The target was a thioredoxin family protein from Burkholderiales.

Target sequence: MSQAPTVTPVAPDAPGWRVVCLCAAWCRVCEAYQPIFEALARRHPEVGFHWLDIEDEADVLGDLDVETFPCLLVMEGRCPRFFGPLLPQPEPLERLLAALRASPGGPPVVSLSAAWLAHFQSRS

Starting minibinder sequence: PTAEERFNLRSRRLRKKVERLNGGPPTKDQRRRFRIVRKYFNRHRSVDVDDLMDRFEKSILAQ

Co-folded model of the target and the binder:
Amino acid sequence: MSQAPTVTPVAPDAPGWRVVCLCAAWCRVCEAYQPIFEALARRHPEVGFHWLDIEDEADVLGDLDVETFPCLLVMEGRCPRFFGPLLPQPEPLERLLAALRASPGGPPVVSLSAAWLAHFQSRS
Amino acid sequence: PTAEERFNLRSRRLRKKVERLNGGPPTKDQRRRFRIVRKYFNRHRSVDVDDLMDRFEKSILAQ
Repeated sequence: MSQAPTVTPVAPDAPGWRVVCLCAAWCRVCEAYQPIFEALARRHPEVGFHWLDIEDEADVLGDLDVETFPCLLVMEGRCPRFFGPLLPQPEPLERLLAALRASPGGPPVVSLSAAWLAHFQSRS
Repeated sequence: PTAEERFNLRSRRLRKKVERLNGGPPTKDQRRRFRIVRKYFNRHRSVDVDDLMDRFEKSILAQ
């Protein structure tokens, strides 16, 4: 009995979720947010959490414009579903992630560089 | 002096230090880093300017 490939977005090979926090080492708000972000990562082991220092990764960032920290980029698979600053508290990111995961398959909100996509496909 | 005047003074001093260490103008990456910290200050005018610029200086000179 062969099973036809499914075209639904919730098939067993559905894209995984990633959250990237964009920050700078000189920013005190970032320093305070990092342990909060790490605790959120432990509470959501099914989601990839990544910390990116924007001063170290100019090529990865490409044309992304980060003016306020912490700045979050939430990906559904390879699709950026959110890009923008959040308050440096646990609740805003948790609410955002829950809302996005409840309504998957939305359009990309920014363009990501090839370097960005390769960066988060490699070992982490 | 106002926070903005203090930021501008600290930024000019650091830029000159960077130029001395480079033996020339700031690199493209250094200019990008100055732009980012300027945008941050513009959005967070209550920040402790000396603390910000001390940490920024440490970061940009670690390159």

All structures and binding effects described here came from computation, not experiment.

The first candidate changed the binder's R to N at position 33, D to K at 51 and L to Y at 52. R33 and D51 had formed salt bridges with target E55 and R28, respectively, and L52 had rested against target W26. Under these substitutions, predicted affinity fell sharply. No reliable bound arrangement emerged, perhaps because those charge pairs were lost and a lysine now faced an arginine.

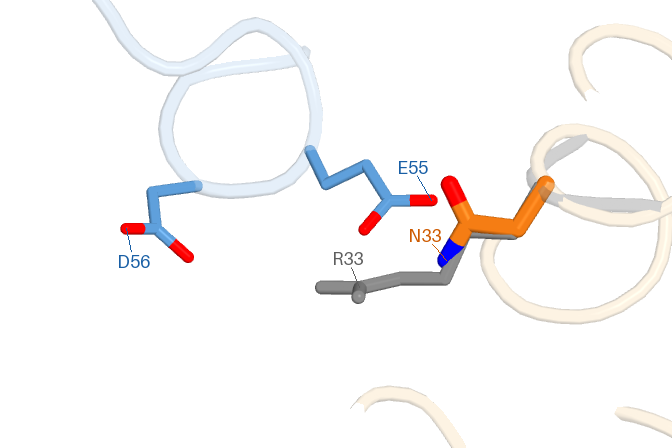
R to N at position 33, overlaid on the earlier pose, with the old side chain gray, the new one orange and target E55 and D56 blue. These views use one predicted model apiece and draw its polar contacts as dashes; the text follows the consensus of the predictions, so the two can differ.

The next candidate tried Y to R at position 40, L to T at 52 and R to E at 55. All the old residues had touched target W26, with Y40 also reaching target C27 and F69, and R55 pairing with target E31. In terms of predicted binding, it was far inferior to the starting design. The binder could not be placed with confidence, plausibly because it offered the tryptophan less nonpolar cover.

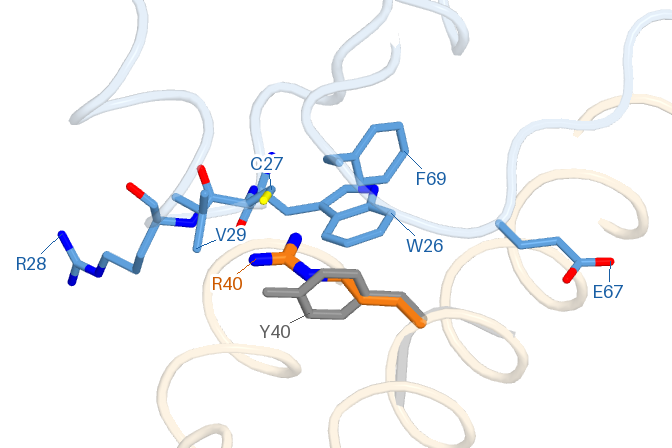
Y to R at position 40, overlaid on the earlier pose near target W26, C27 and F69.

Candidate 3 combined R to K at position 33, K to Y at 39 and R to E at 43, whose original side chains had paired with target E55, D65 and E67. This variant was expected to bind much less strongly. Its position was uncertain, but a glutamate near target E67 may have turned attraction into repulsion.

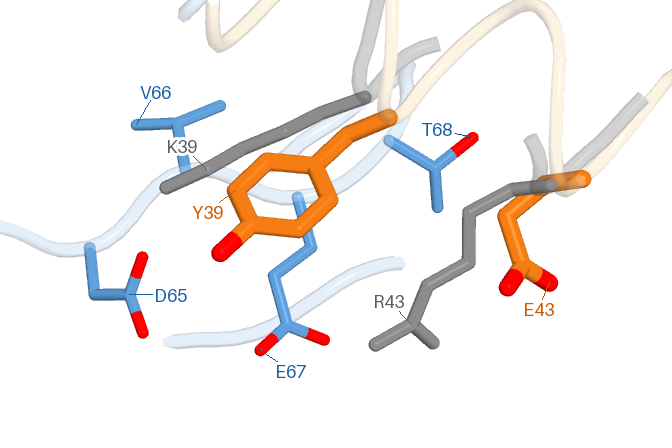
K to Y at position 39 and R to E at 43, beside target D65, E67 and T68.

Candidate 4 carried P to L at position 26, V to L at 37 and S to R at 59. P26 lay in a loop without lasting target contact, V37 had touched target W26, and S59 had hydrogen-bonded to target E55. Under these substitutions, computed affinity rose greatly, and this became the working design.

L26 stayed off the target and L37 kept the tryptophan contact. R59, in the third helix, lay against target A25 and W26 and formed salt bridges with target D53, E55 and D56. Binder R43 also reached target T68, while binder K39 lost its bridge to target E67. Arginine's length and charge seemed well suited to an acidic patch beside an aromatic ring, although its contribution was not isolated.

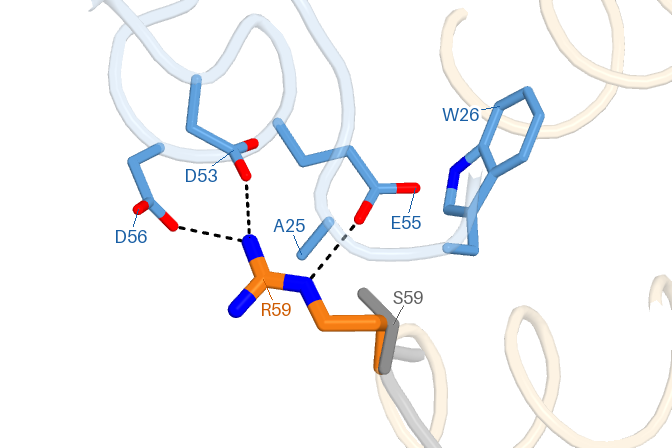
S to R at position 59, with target A25, W26, D53, E55 and D56.

Candidate 5 introduced H to T at position 44 and I to L at 60. The loop residue H44 had hydrogen-bonded to target T68, whereas I60 had no persistent partner. In modelled binding, it was superior to the working design and replaced it. T44 only grazed target T68 and L60 made no regular contact, but binder R32 and R33 gained hydrogen bonds to the backbone of target E55. The second helix may have settled more favorably.

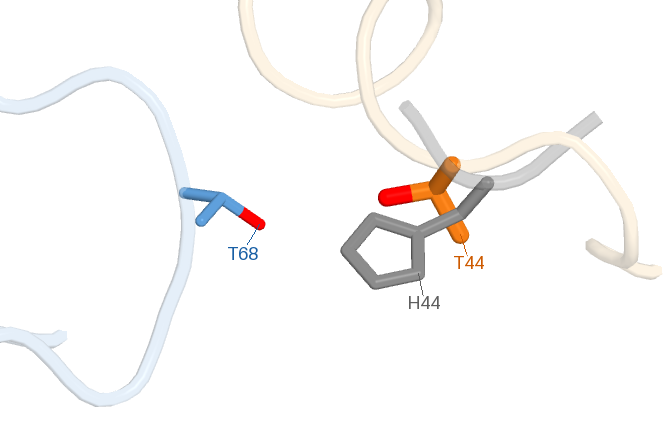
H to T at position 44, next to target T68.

Candidate 6 tested R to D at position 33 and L to E at 52, replacing partners of target E55 and W26, respectively. The variant was predicted to bind far more weakly. D33 sat against the like-charged target E55, and E52 left the tryptophan for target R28. New salt bridges formed elsewhere, but binder R32 lost its bonds to the target backbone. Repulsion and poorer packing probably outweighed the gains.

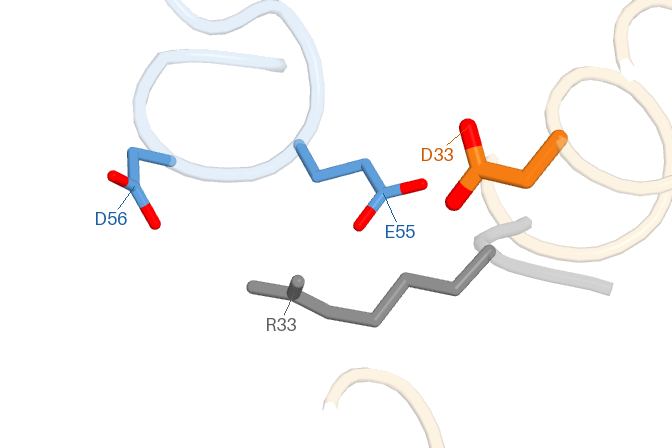
R to D at position 33, near target E55 and D56.

Candidate 7 made D to S at position 51 and R to Q at 55. D51 had paired with target R28. R55, despite lying close to that same positive residue, had bridged to target E31 and hydrogen-bonded to the backbone of target A25 and W26. With these substitutions, expected affinity dropped steeply. S51 lost regular contact and Q55 retained only packing against the tryptophan, suggesting that the polar network mattered.

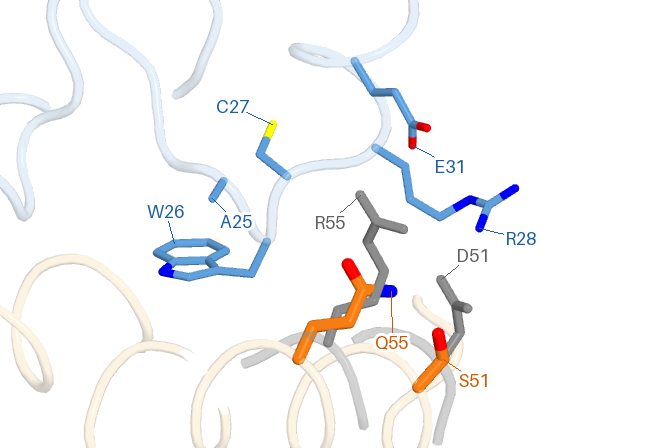
R to Q at position 55 and D to S at 51, with target W26, R28 and E31.

Candidate 8 joined R to N at position 33, D to W at 51 and F to M at 56. The originals had contacted target E55, R28 and W26, in that order. For binding, it was predicted to be far inferior to the working design. No dependable complex appeared, possibly because charge pairs and an aromatic contact were removed together.

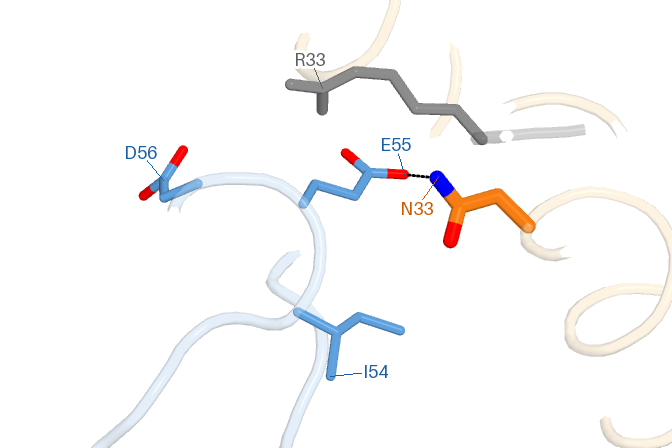
R to N at position 33, beside target I54, E55 and D56.

Candidate 9 used R to A at position 33, F to M at 56 and R to P at 59. The arginines had engaged the target's acidic patch, and F56 had leaned on target W26. This variant was computed to bind much less tightly. Its placement was unresolved. Besides the loss of positive charge, proline may have disturbed the third helix, since it lacks a backbone amide hydrogen.

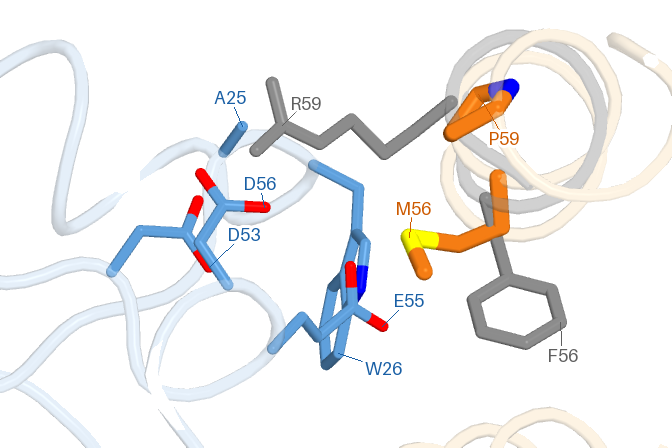
R to P at position 59 and F to M at 56, overlaid on the earlier pose near target W26, D53 and D56.

Candidate 10 changed T to S at position 2 and K to E at 16, in the opening loop and first helix, neither in sustained contact with the target. Under these substitutions, predicted affinity held about steady, and the working design was retained. The new residues also stayed off the interface, which probably explained the tolerance.

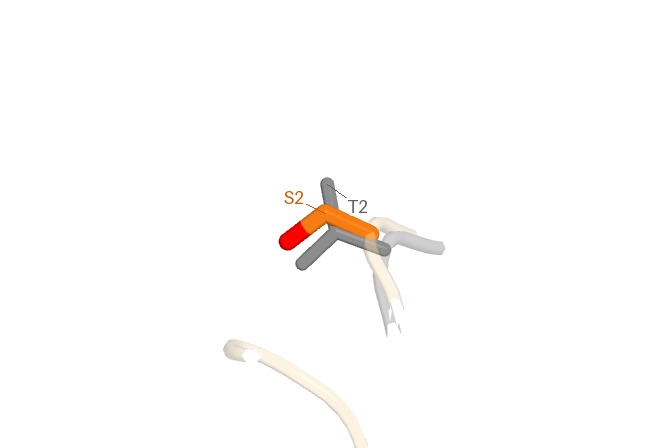
T to S at position 2, with no target residue close enough to draw.

Candidate 11 brought D to H at position 29, I to L at 36 and F to Q at 56. D29 had brushed target E55, I36 had fitted against target W26 and I54, and F56 had also met the tryptophan. Its modelled binding was far inferior to the working design's. No trustworthy pose resulted, though a polar glutamine and a differently branched leucine could have loosened the hydrophobic fit.

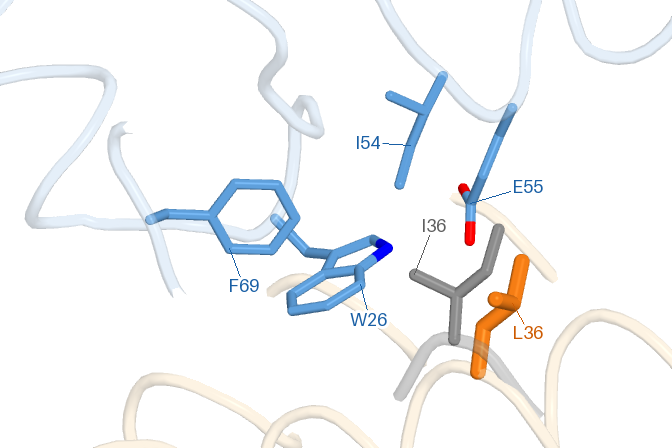
I to L at position 36, among target W26, I54, E55 and F69.

Candidate 12 comprised T to S at position 2, R to E at 35 in the second helix, and R to P at 45 in the following loop. None of the old residues had consistently touched the target. The variant was predicted to bind more strongly and became the working design. The replacements made no lasting contacts either, and binder R32 stopped packing against target E55, so the contacts did not explain the gain.

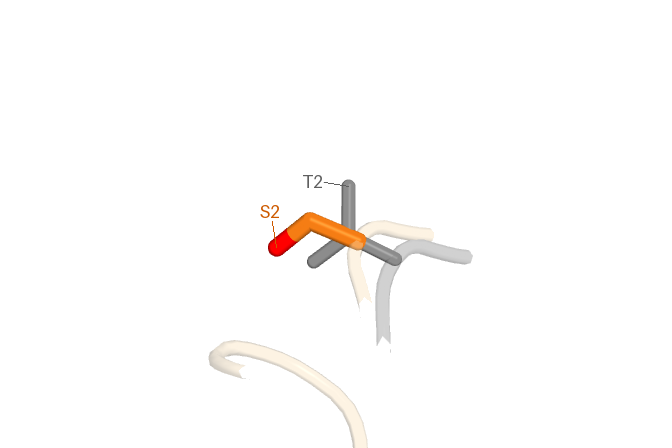
T to S at position 2, with no target residue within drawing range.

Candidate 13 tried D to E at position 29 and R to K at both 55 and 59. D29 had skimmed target E55, while the arginines had flanked target W26 and paired with nearby acids. Under these substitutions, computed affinity fell heavily. E29 reached target A58 and the lysines still formed salt bridges. However, K55 lacked the hydrogen bond to the tryptophan's backbone, K59 lost the tryptophan contact and the bridge to target E55, and binder R32 and R33 lost their backbone bonds. Preserving charge was apparently not enough.

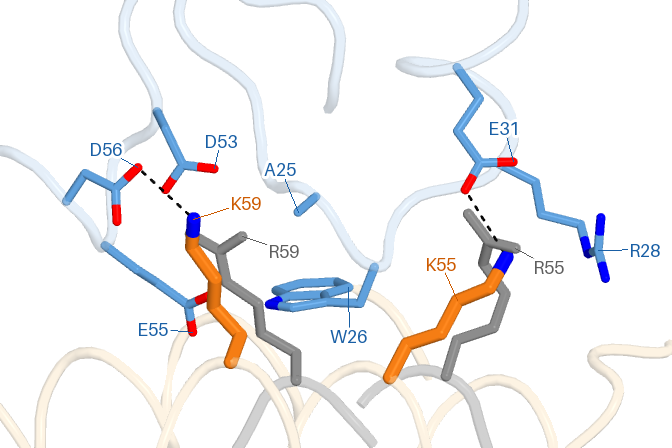
R to K at positions 55 and 59, with target W26, E31, D53, E55 and D56.

Candidate 14 paired R to Y at position 33 with F to L at 56. R33 had bridged to target E55 and D56, and F56 had touched target W26. In expected binding, it ranked far below the working design. The complex was poorly defined, perhaps because tyrosine supplied no positive charge and leucine offered less packing surface.

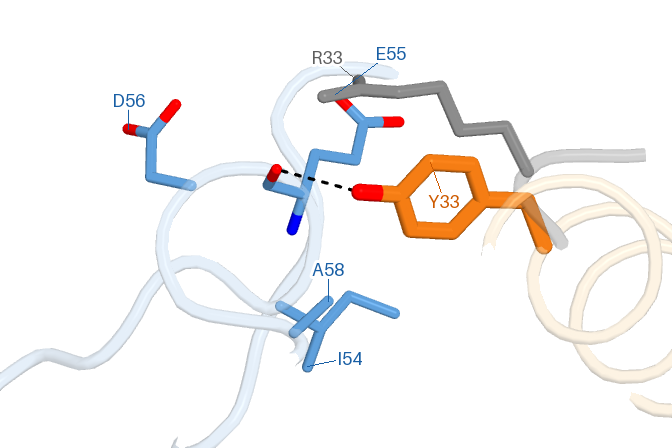
R to Y at position 33, near target I54, E55, D56 and A58.

Candidate 15 made Y to R at position 40 and R to M at 43. Y40 had covered target W26, C27 and F69, while R43 had paired with target E67 and touched target T68. The variant was predicted to bind much more weakly. It found no convincing pose, and losing the aromatic ring, the salt bridge or both may have been responsible.

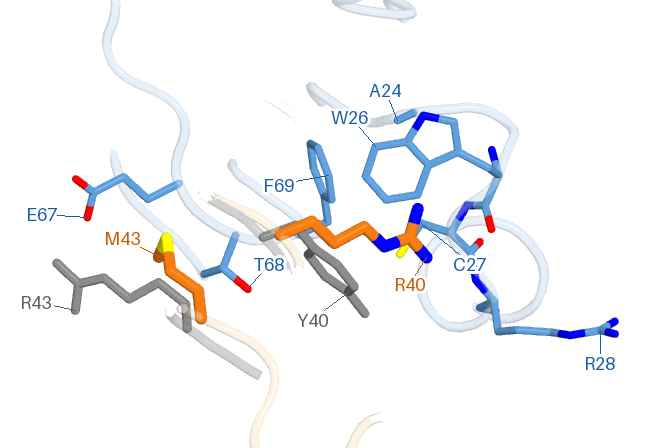
Y to R at position 40 and R to M at 43, overlaid on the earlier pose near target W26, E67 and F69.

Candidate 16 carried L to E at position 52 and F to L at 56, both sites of contact with target W26. With these substitutions, modelled affinity declined sharply. L56 still touched the tryptophan, but E52 instead met target C27 and R28, bonding to the latter's backbone. Binder I36 and R59 also lost the tryptophan, suggesting that the pocket around it had loosened.

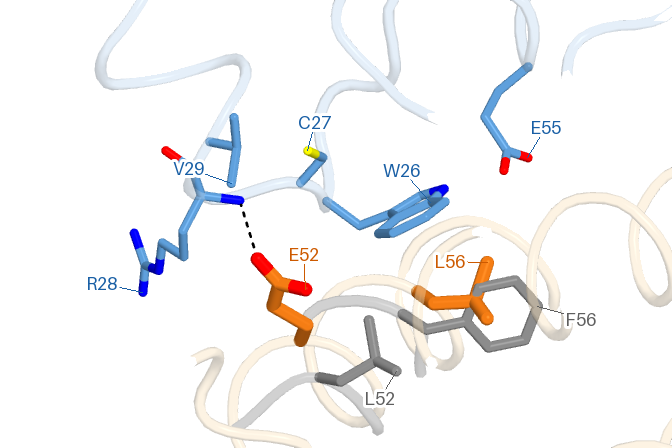
L to E at position 52 and F to L at 56, with target W26, C27 and R28.

Candidate 17 combined R to E at position 33, L to I at 52 and R to Y at 59. The arginines had paired with the target's acidic patch, and L52 had adjoined target W26. In predicted binding, it was far inferior to the working design. Its contacts could not be established, but the patch would probably have repelled an acid placed where it had favored a base.

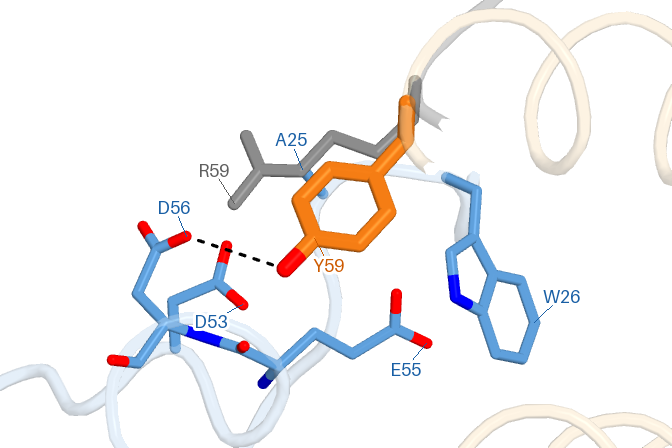
R to Y at position 59, beside target W26, D53, E55 and D56.

Candidate 18 introduced R to P at position 33, Y to K at 40 and R to A at 59. The arginines had held the same acidic patch, and Y40 had lain against target W26, C27 and F69. This variant was expected to bind far less strongly. No clear binding mode emerged. Lost salt bridges, lost aromatic packing and a proline within the second helix were all plausible causes.

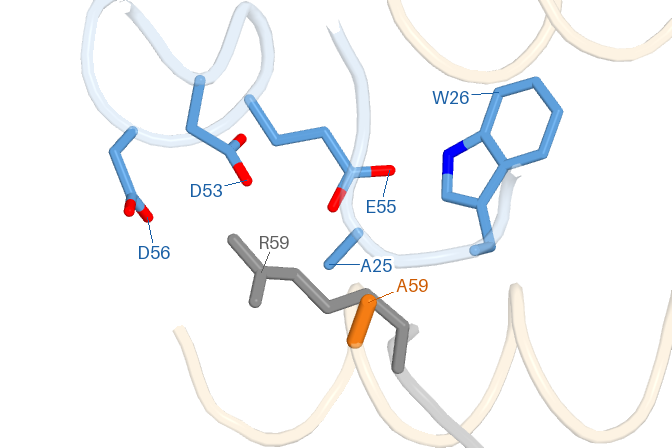
R to A at position 59, near target W26, D53, E55 and D56.

The best design overall was candidate 12, predicted to bind far better than the start. It accumulated T to S at position 2, P to L at 26, R to E at 35, V to L at 37, H to T at 44, R to P at 45, S to R at 59 and I to L at 60.

Final sequence: PSAEERFNLRSRRLRKKVERLNGGPLTKDQRRRFEILRKYFNRTPSVDVDDLMDRFEKRLLAQ

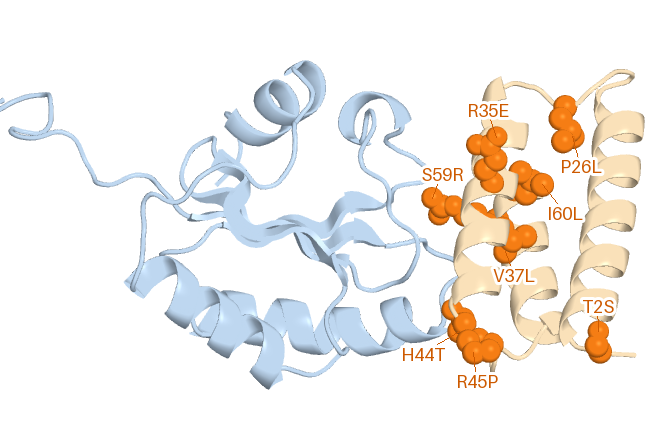
The whole final complex, with the target pale blue, the binder pale orange and side chains that differ from the start as orange spheres.

The predictions favored a binder whose second and third helices enclosed target W26, using aliphatic side chains at positions 36, 37 and 52 and aromatic ones at 40 and 56. Around that core, they favored complementary charges: arginines at 33 and 59 for the target's D53, E55 and D56 patch, basic residues at 39 and 43 for target D65 and E67, an acid at 51 for target R28, and arginine at 55 for target E31. Binder R32, R33 and R55 also supplied hydrogen bonds to the target backbone.

Because substitutions always came in groups, these preferences remained inferences for any single position. The predictions argued against acids at binder positions 33, 43, 52 and 55, replacing the rings at 40 and 56, exchanging the arginines at 55 and 59 for lysines, and putting proline in the contacting helices. They favored keeping the tryptophan enclosed and the surrounding charges paired, with more freedom at positions that made little or no contact with the target.